The target is a bacterial anti-sigma factor antagonist: MIGVKGLFSVKDFFWEYIVKLDKREEKGVMIVTASEKIDGITSPELENFLTDLIQKTTSNIILDCSDLKYISSAGLRVVLVTAKKLRAQNRELFLSGLNGPAKDVFQLSGFYSILKIFDTTAQALEQE

The starting binder is a nanobody: EVQLVESGGGLVQAGGSLRLSCVASGINFKRDFLAWYRQPPGNERDWVATILLDDTIEADSVKGRFTVSRDNAKNTLYLQMNSLEPEDTATYYCWDVDNKIWGQGTLVTVSS

The two are predicted to dock like this:
Amino acid sequence: MIGVKGLFSVKDFFWEYIVKLDKREEKGVMIVTASEKIDGITSPELENFLTDLIQKTTSNIILDCSDLKYISSAGLRVVLVTAKKLRAQNRELFLSGLNGPAKDVFQLSGFYSILKIFDTTAQALEQE
Amino acid sequence: EVQLVESGGGLVQAGGSLRLSCVASGINFKRDFLAWYRQPPGNERDWVATILLDDTIEADSVKGRFTVSRDNAKNTLYLQMNSLEPEDTATYYCWDVDNKIWGQGTLVTVSS
Repeated sequence: MIGVKGLFSVKDFFWEYIVKLDKREEKGVMIVTASEKIDGITSPELENFLTDLIQKTTSNIILDCSDLKYISSAGLRVVLVTAKKLRAQNRELFLSGLNGPAKDVFQLSGFYSILKIFDTTAQALEQE
Repeated sequence: EVQLVESGGGLVQAGGSLRLSCVASGINFKRDFLAWYRQPPGNERDWVATILLDDTIEADSVKGRFTVSRDNAKNTLYLQMNSLEPEDTATYYCWDVDNKIWGQGTLVTVSS
């Protein structure tokens, strides 16, 4: 690779491999795990994933952020829109496992006043 | 120089209305995650309302009375406050989440 090592740094490499999204059901609640980063490039994938899940389910949804490294304002928009869509259906969006820089973004954006956020998914599952 | 400047505060009777403005200079608000906070005398800052693009949400204590909006052409964030109550007395702050910048605040005093 010709003198462009910075373009292929570990950081740049992971940027190209988009957010990883998984889902499972536990105790009647859908749990979505979002890993790596949610930004202007990856947030549409998260939005499509969550929109589809809302259509096909009736439960509350937990967004497990324990492996989430970074989130931008575009990602925060998806979280806000999802929370509003669920509330319109008498459902809740819970968040869990926020840590590091992603946690700081949620705290300083006022999201801890808007959303129900828990240290762990186990704690979020204890909600009804 | 980057700064946010709130204005529009003042003394108003209970039941009245005010519109607060927050003008950005040195940056462009256009797509920013923006919020209003308020600090009642002797208390912590409390979240009031948030706007991101076209999506808004308000704290339960102000829902139905306060409306947040923005005018991207004027690089300005607004808070329309209706049916004001003495408990709404506070210094109101504009917060830009993306740039991590607070304004200096504008005082709203609601008298009974």

The site is mostly helical. One stretch of the target presents Ser73, Ala74, Leu76, Arg77, Leu80, Val81 and Lys84. Another runs from Val105 to Ile114 and includes Leu108, Ser109 and Phe111. The nanobody meets them with its three CDR loops and part of its framework, numbered here sequentially along the chain. All structures and effects that follow are computed, by predicting each complex and evaluating its interface, and none is measured.

What happens if we change the nanobody's arginine 31 to lysine in CDR1, threonine 50 to valine in CDR2 and aspartate 98 to glutamate in CDR3?

Prediction: The mutant ranks lower than the start. Originally, Asp98 hydrogen-bonds to target Ser73, Arg31 grazes that serine, and Thr50 brushes target Ser109 and Ile114. The changes look conservative, yet the mutant cannot be placed reliably on the target, and we cannot tell which is responsible.

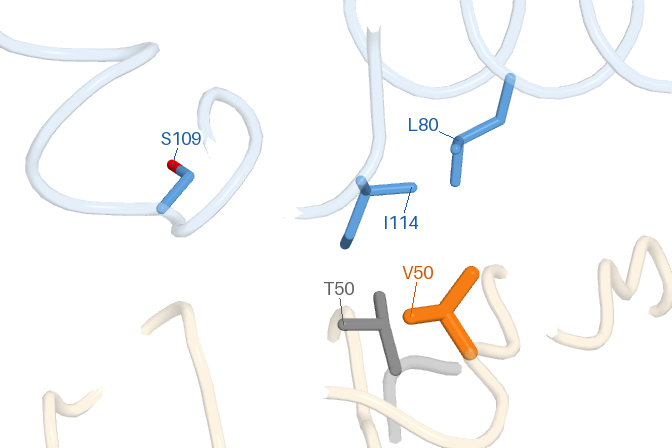
Threonine 50 to valine near Leu80, Ser109 and Ile114, with the old side chain gray, the new one orange and target residues blue. In every panel, a dashed line is a polar contact in that particular model; a bond that most other predictions lack is treated as absent in the text.

What about phenylalanine 33 to tyrosine in CDR1, with threonine 56 to tyrosine and isoleucine 57 to arginine in CDR2?

Prediction: The predicted effect is negative. In the start, Phe33 rests against target Leu76, Ser109 and Phe111, Ile57 meets target Leu80 and Ile114, and Thr56 makes a backbone hydrogen bond to target Lys84. No dependable complex emerges for the mutant. Adding bulk and charge beside greasy residues may be the trouble.

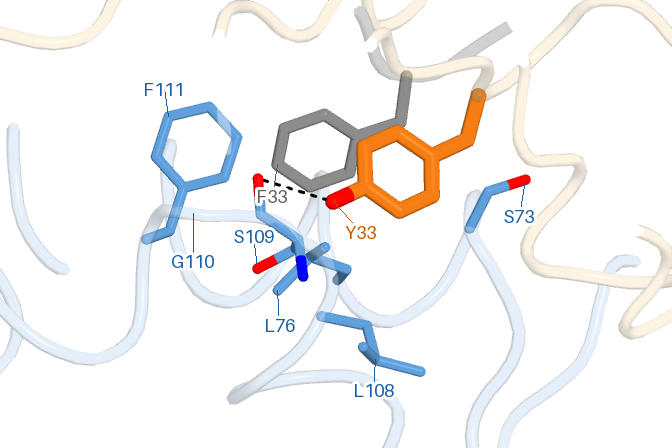
Phenylalanine 33 to tyrosine, with target Leu76, Ser109 and Phe111.

How does leucine 53 to tyrosine, in CDR2, fare?

Prediction: The ranking is essentially unchanged, so we keep the start. Either side chain lies against target Arg77, and the ring finds no new partner.

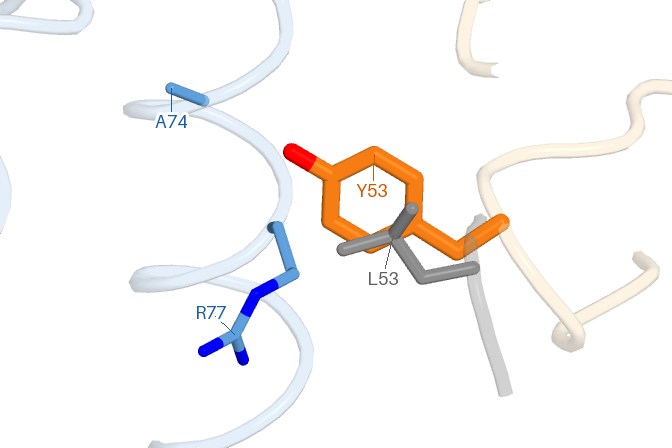
Leucine 53 to tyrosine, with target Ala74 and Arg77.

Suppose we change aspartate 55 to glutamate, also in CDR2?

Prediction: Predicted affinity rises, and this becomes the best design so far. Asp55 forms a salt bridge with target Arg77 and touches Val81. Glu55, one carbon longer, pairs with target Lys84 instead and lies along Leu80 and Val81. That extra reach plausibly suits this helix, although contacts shift elsewhere too, and the binder's Asp98 loses its bond to target Ser73.

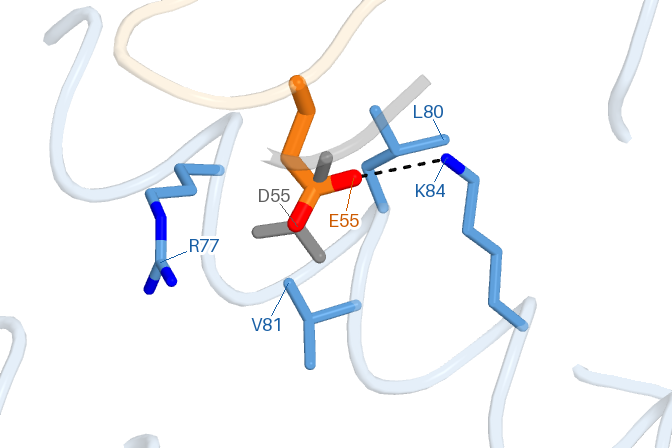
Aspartate 55 to glutamate, with target Arg77, Leu80, Val81 and Lys84.

Building on Glu55, what follows from phenylalanine 33 to leucine, leucine 52 to valine and leucine 53 to glutamate?

Prediction: The mutant ranks far higher, and all three changes are carried forward. Leu33 keeps target Leu76 and Ser109 while giving up Ser73 and Val105. Val52, in CDR2, also leaves target Ser73 but retains Leu76, Arg77 and Phe111. Glu53 still meets target Arg77, and now also touches Ala74 and hydrogen-bonds to Ser73. Smaller hydrophobic side chains may let the loops settle, but this mutant alone cannot divide the credit.

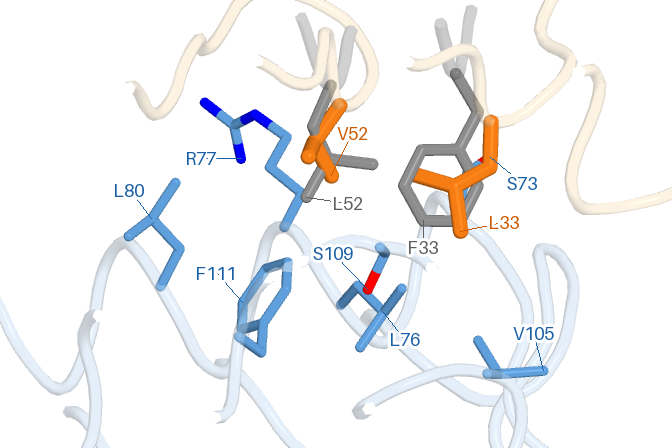
Leucine 52 to valine and phenylalanine 33 to leucine, with target Ser73, Leu76, Arg77, Ser109 and Phe111.

What does isoleucine 57 to lysine do?

Prediction: It is predicted to impair binding severely. Ile57 sits among target Leu80, Phe111 and Ile114, whereas lysine keeps only Ile114. The binder's Trp47 and Thr50 also lose touch with target Ser109. This hydrophobic patch probably accommodates a charge poorly, which would fit the earlier mutant containing Arg57.

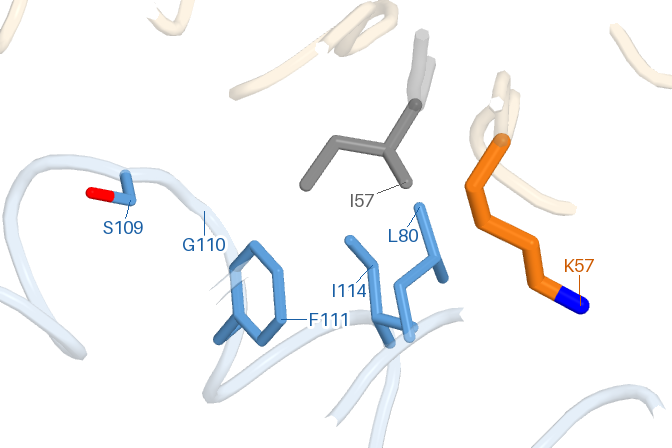
Isoleucine 57 to lysine, with target Leu80, Phe111 and Ile114.

And glutamate 53 to glycine?

Prediction: This mutant is less likely to bind, by the model. Glycine loses the hydrogen bond to target Ser73 and the contact with Ala74, and only skims Arg77. The glutamate side chain seems to contribute, though glycine may also loosen the loop.

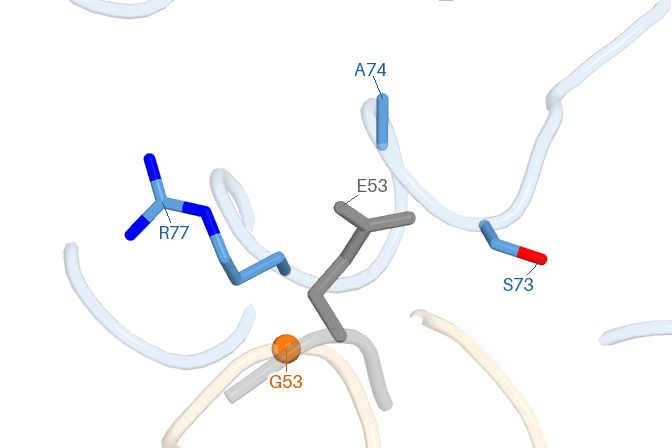
Glutamate 53 to glycine, with target Ser73, Ala74 and Arg77.

Next door in CDR2, what comes of aspartate 54 to proline?

Prediction: Predicted affinity falls steeply. Asp54 forms a salt bridge with target Arg77, which proline hardly reaches. The binder's Glu53 loses target Ser73, and its Arg31 ends up near the like charge of Arg77. Proline may distort the loop as well as removing the acid.

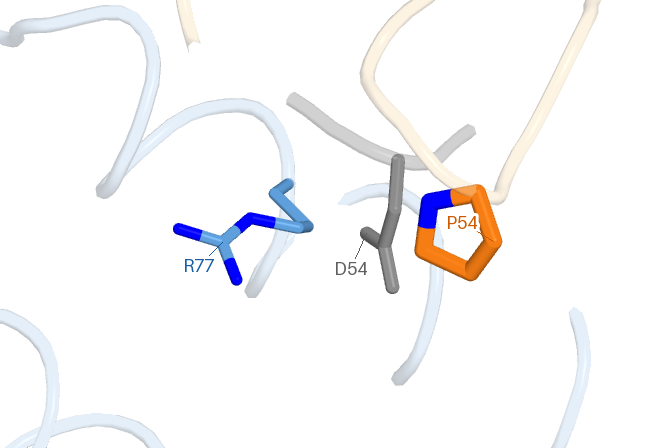
Aspartate 54 to proline, with target Arg77.

What if we change aspartate 54 to alanine?

Prediction: The design ranks lower, though the drop is smaller than with proline. Ala54 has no lasting contact with the target, and new hydrogen bonds elsewhere do not compensate. Since alanine is easy on a backbone, the missing salt bridge is the likely cost.

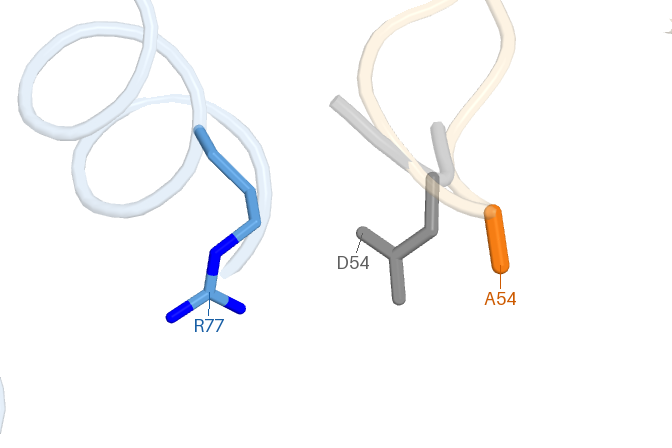
Aspartate 54 to alanine, with target Arg77.

How about threonine 56 to alanine?

Prediction: The predicted effect is strongly negative. Thr56 only brushes target Leu80 and Lys84, and Ala56 actually gains a backbone hydrogen bond to Lys84, so the local contacts do not explain it. Farther off, the binder's Val52 loses target Leu76 and Phe111, and Glu53 loses its bond to Ser73. Threonine may help hold CDR2 in shape.

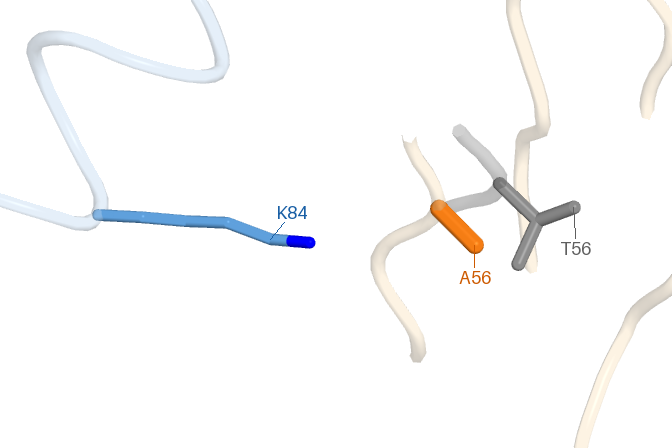
Threonine 56 to alanine, with target Lys84.

What results from combining leucine 33 to tyrosine, aspartate 54 to asparagine and isoleucine 57 to valine?

Prediction: By the model, binding becomes much less likely. Tyr33 adds contacts with target Ser73 and Phe111 and a hydrogen bond to the Ser109 backbone. However, Asn54 lets go of target Arg77, Val57 no longer reaches Phe111, and the binder's Val52 loses Leu76 and Phe111. Any of the three changes could contribute.

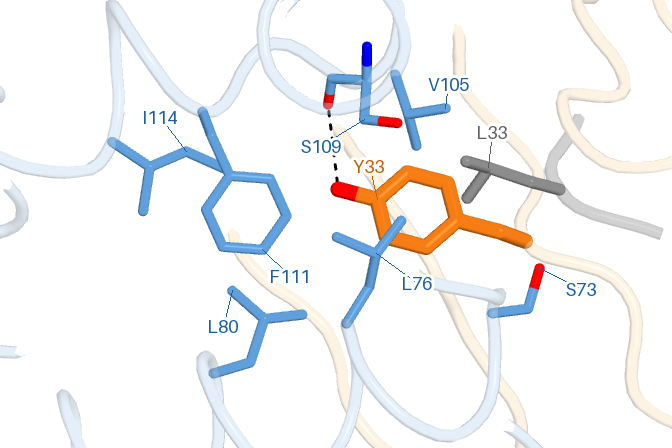
Leucine 33 to tyrosine, with target Ser73, Leu76, Ser109 and Phe111.

What is the effect of valine 52 to arginine?

Prediction: It ranks far below the best design so far. Val52 nestles against target Leu76, Arg77 and Phe111, and with arginine no trustworthy arrangement is found. A long, positive side chain presumably fits badly between hydrophobic residues and another arginine.

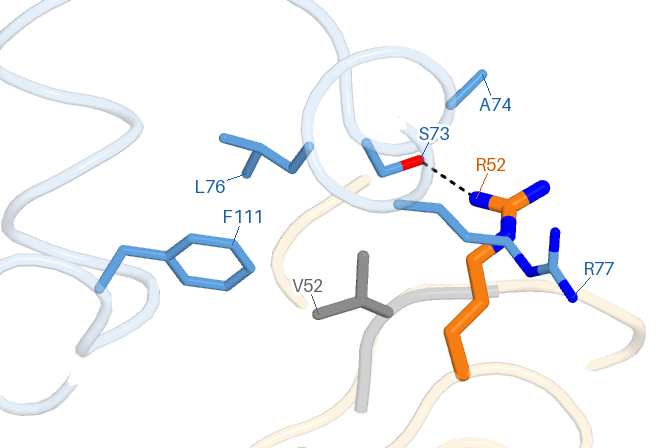
Valine 52 to arginine, with target Leu76, Arg77 and Phe111.

What does aspartate 54 to asparagine do on its own?

Prediction: The change is predicted to impair binding. Asparagine has nearly the shape of aspartate but no charge, and it makes only glancing contact with target Arg77. The binder's Glu53 takes over the salt bridge while losing its bond to target Ser73. Together with alanine and proline, this suggests that the charge at 54 matters.

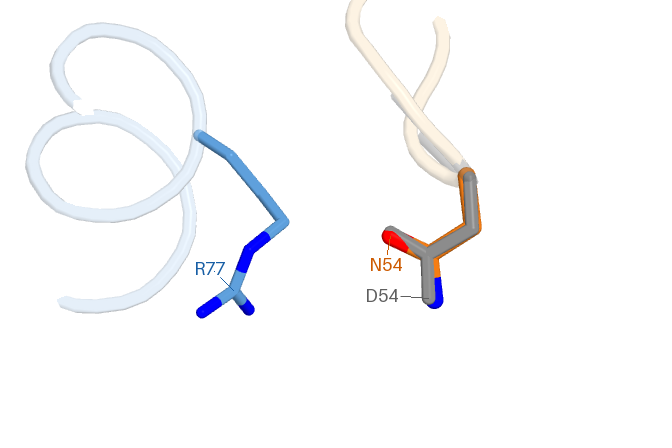
Aspartate 54 to asparagine, with target Arg77.

Turning to CDR3, what about valine 97 to glycine?

Prediction: The predicted effect is positive, making this the best design so far. Val97 only grazes target Leu108, and Gly97 has no stable contact. The binder's Trp95 gains target Ser109, while Leu33 loses it, and hydrogen bonds from Arg31 and Trp47 disappear. These contacts do not clearly explain the gain, though glycine may give CDR3 room to adjust.

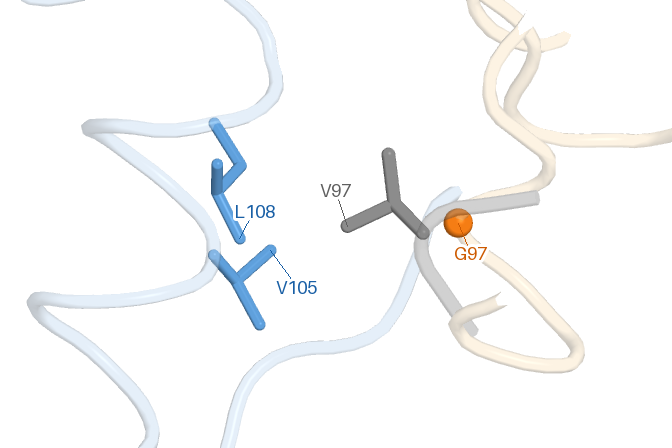
Valine 97 to glycine, with target Val105 and Leu108.

With Gly97 in place, how does glutamate 58 to tyrosine, in CDR2, compare?

Prediction: It ranks about level, and Glu58 stays. Both residues make only marginal contact with target Ile114, so the position appears peripheral.

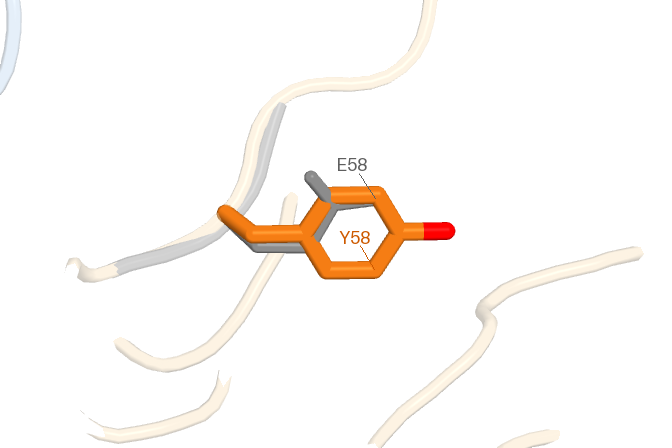
Glutamate 58 to tyrosine, with no target residue close enough to be drawn.

What if we change leucine 33 to phenylalanine, the residue it started as?

Prediction: Predicted affinity drops sharply. Leu33 now touches just target Leu76, and the ring adds Ser73, Val105 and Ser109. But the binder's Val52 loses target Phe111, and Glu53 loses Ser73. The ring probably crowds CDR2 out of position, consistent with both mutants containing Tyr33. Touching more of the target need not improve a design.

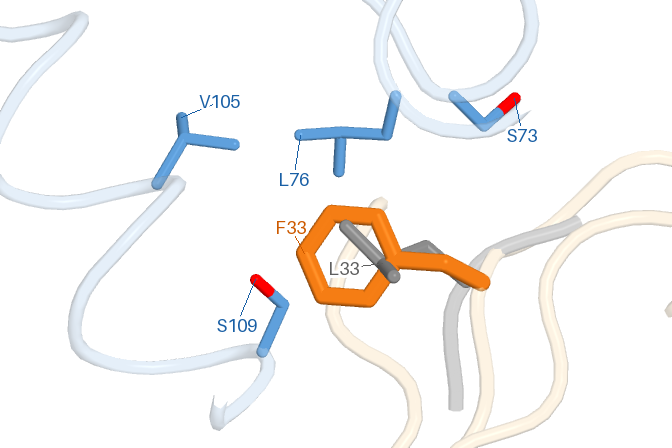
Leucine 33 to phenylalanine, with target Ser73, Leu76, Val105 and Ser109.

The best design overall carries Leu33, Val52, Glu53, Glu55 and Gly97. It ranks far above the start, and its interface is predicted with confidence.

Its sequence is: EVQLVESGGGLVQAGGSLRLSCVASGINFKRDLLAWYRQPPGNERDWVATIVEDETIEADSVKGRFTVSRDNAKNTLYLQMNSLEPEDTATYYCWDGDNKIWGQGTLVTVSS

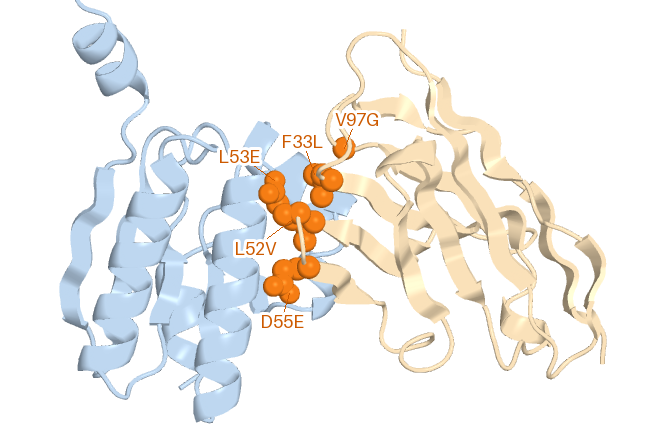
The whole final complex, with the target pale blue, the binder pale orange and side chains that differ from the start as orange spheres.

So what does this target want from a binder? The predictions favor compact hydrophobic side chains over its greasy patch: Leu33 against target Leu76, Val52 against Leu76 and Phe111, and Ile57 among Leu80, Phe111 and Ile114. Alongside these they favor an acidic run in CDR2, with Glu53 hydrogen-bonding to target Ser73, Asp54 pairing with Arg77, and Glu55 reaching Lys84. They also prefer threonine to alanine at 56 and glycine to valine at 97, perhaps for loop shape. The binder's Tyr37, Trp47, Thr50 and Trp95 cover the target from Leu108 to Ile114, though none is tested alone.

By the same predictions, avoid an aromatic ring at binder position 33, a positive charge at 52 or 57, glycine at 53, and losing the acid at 54.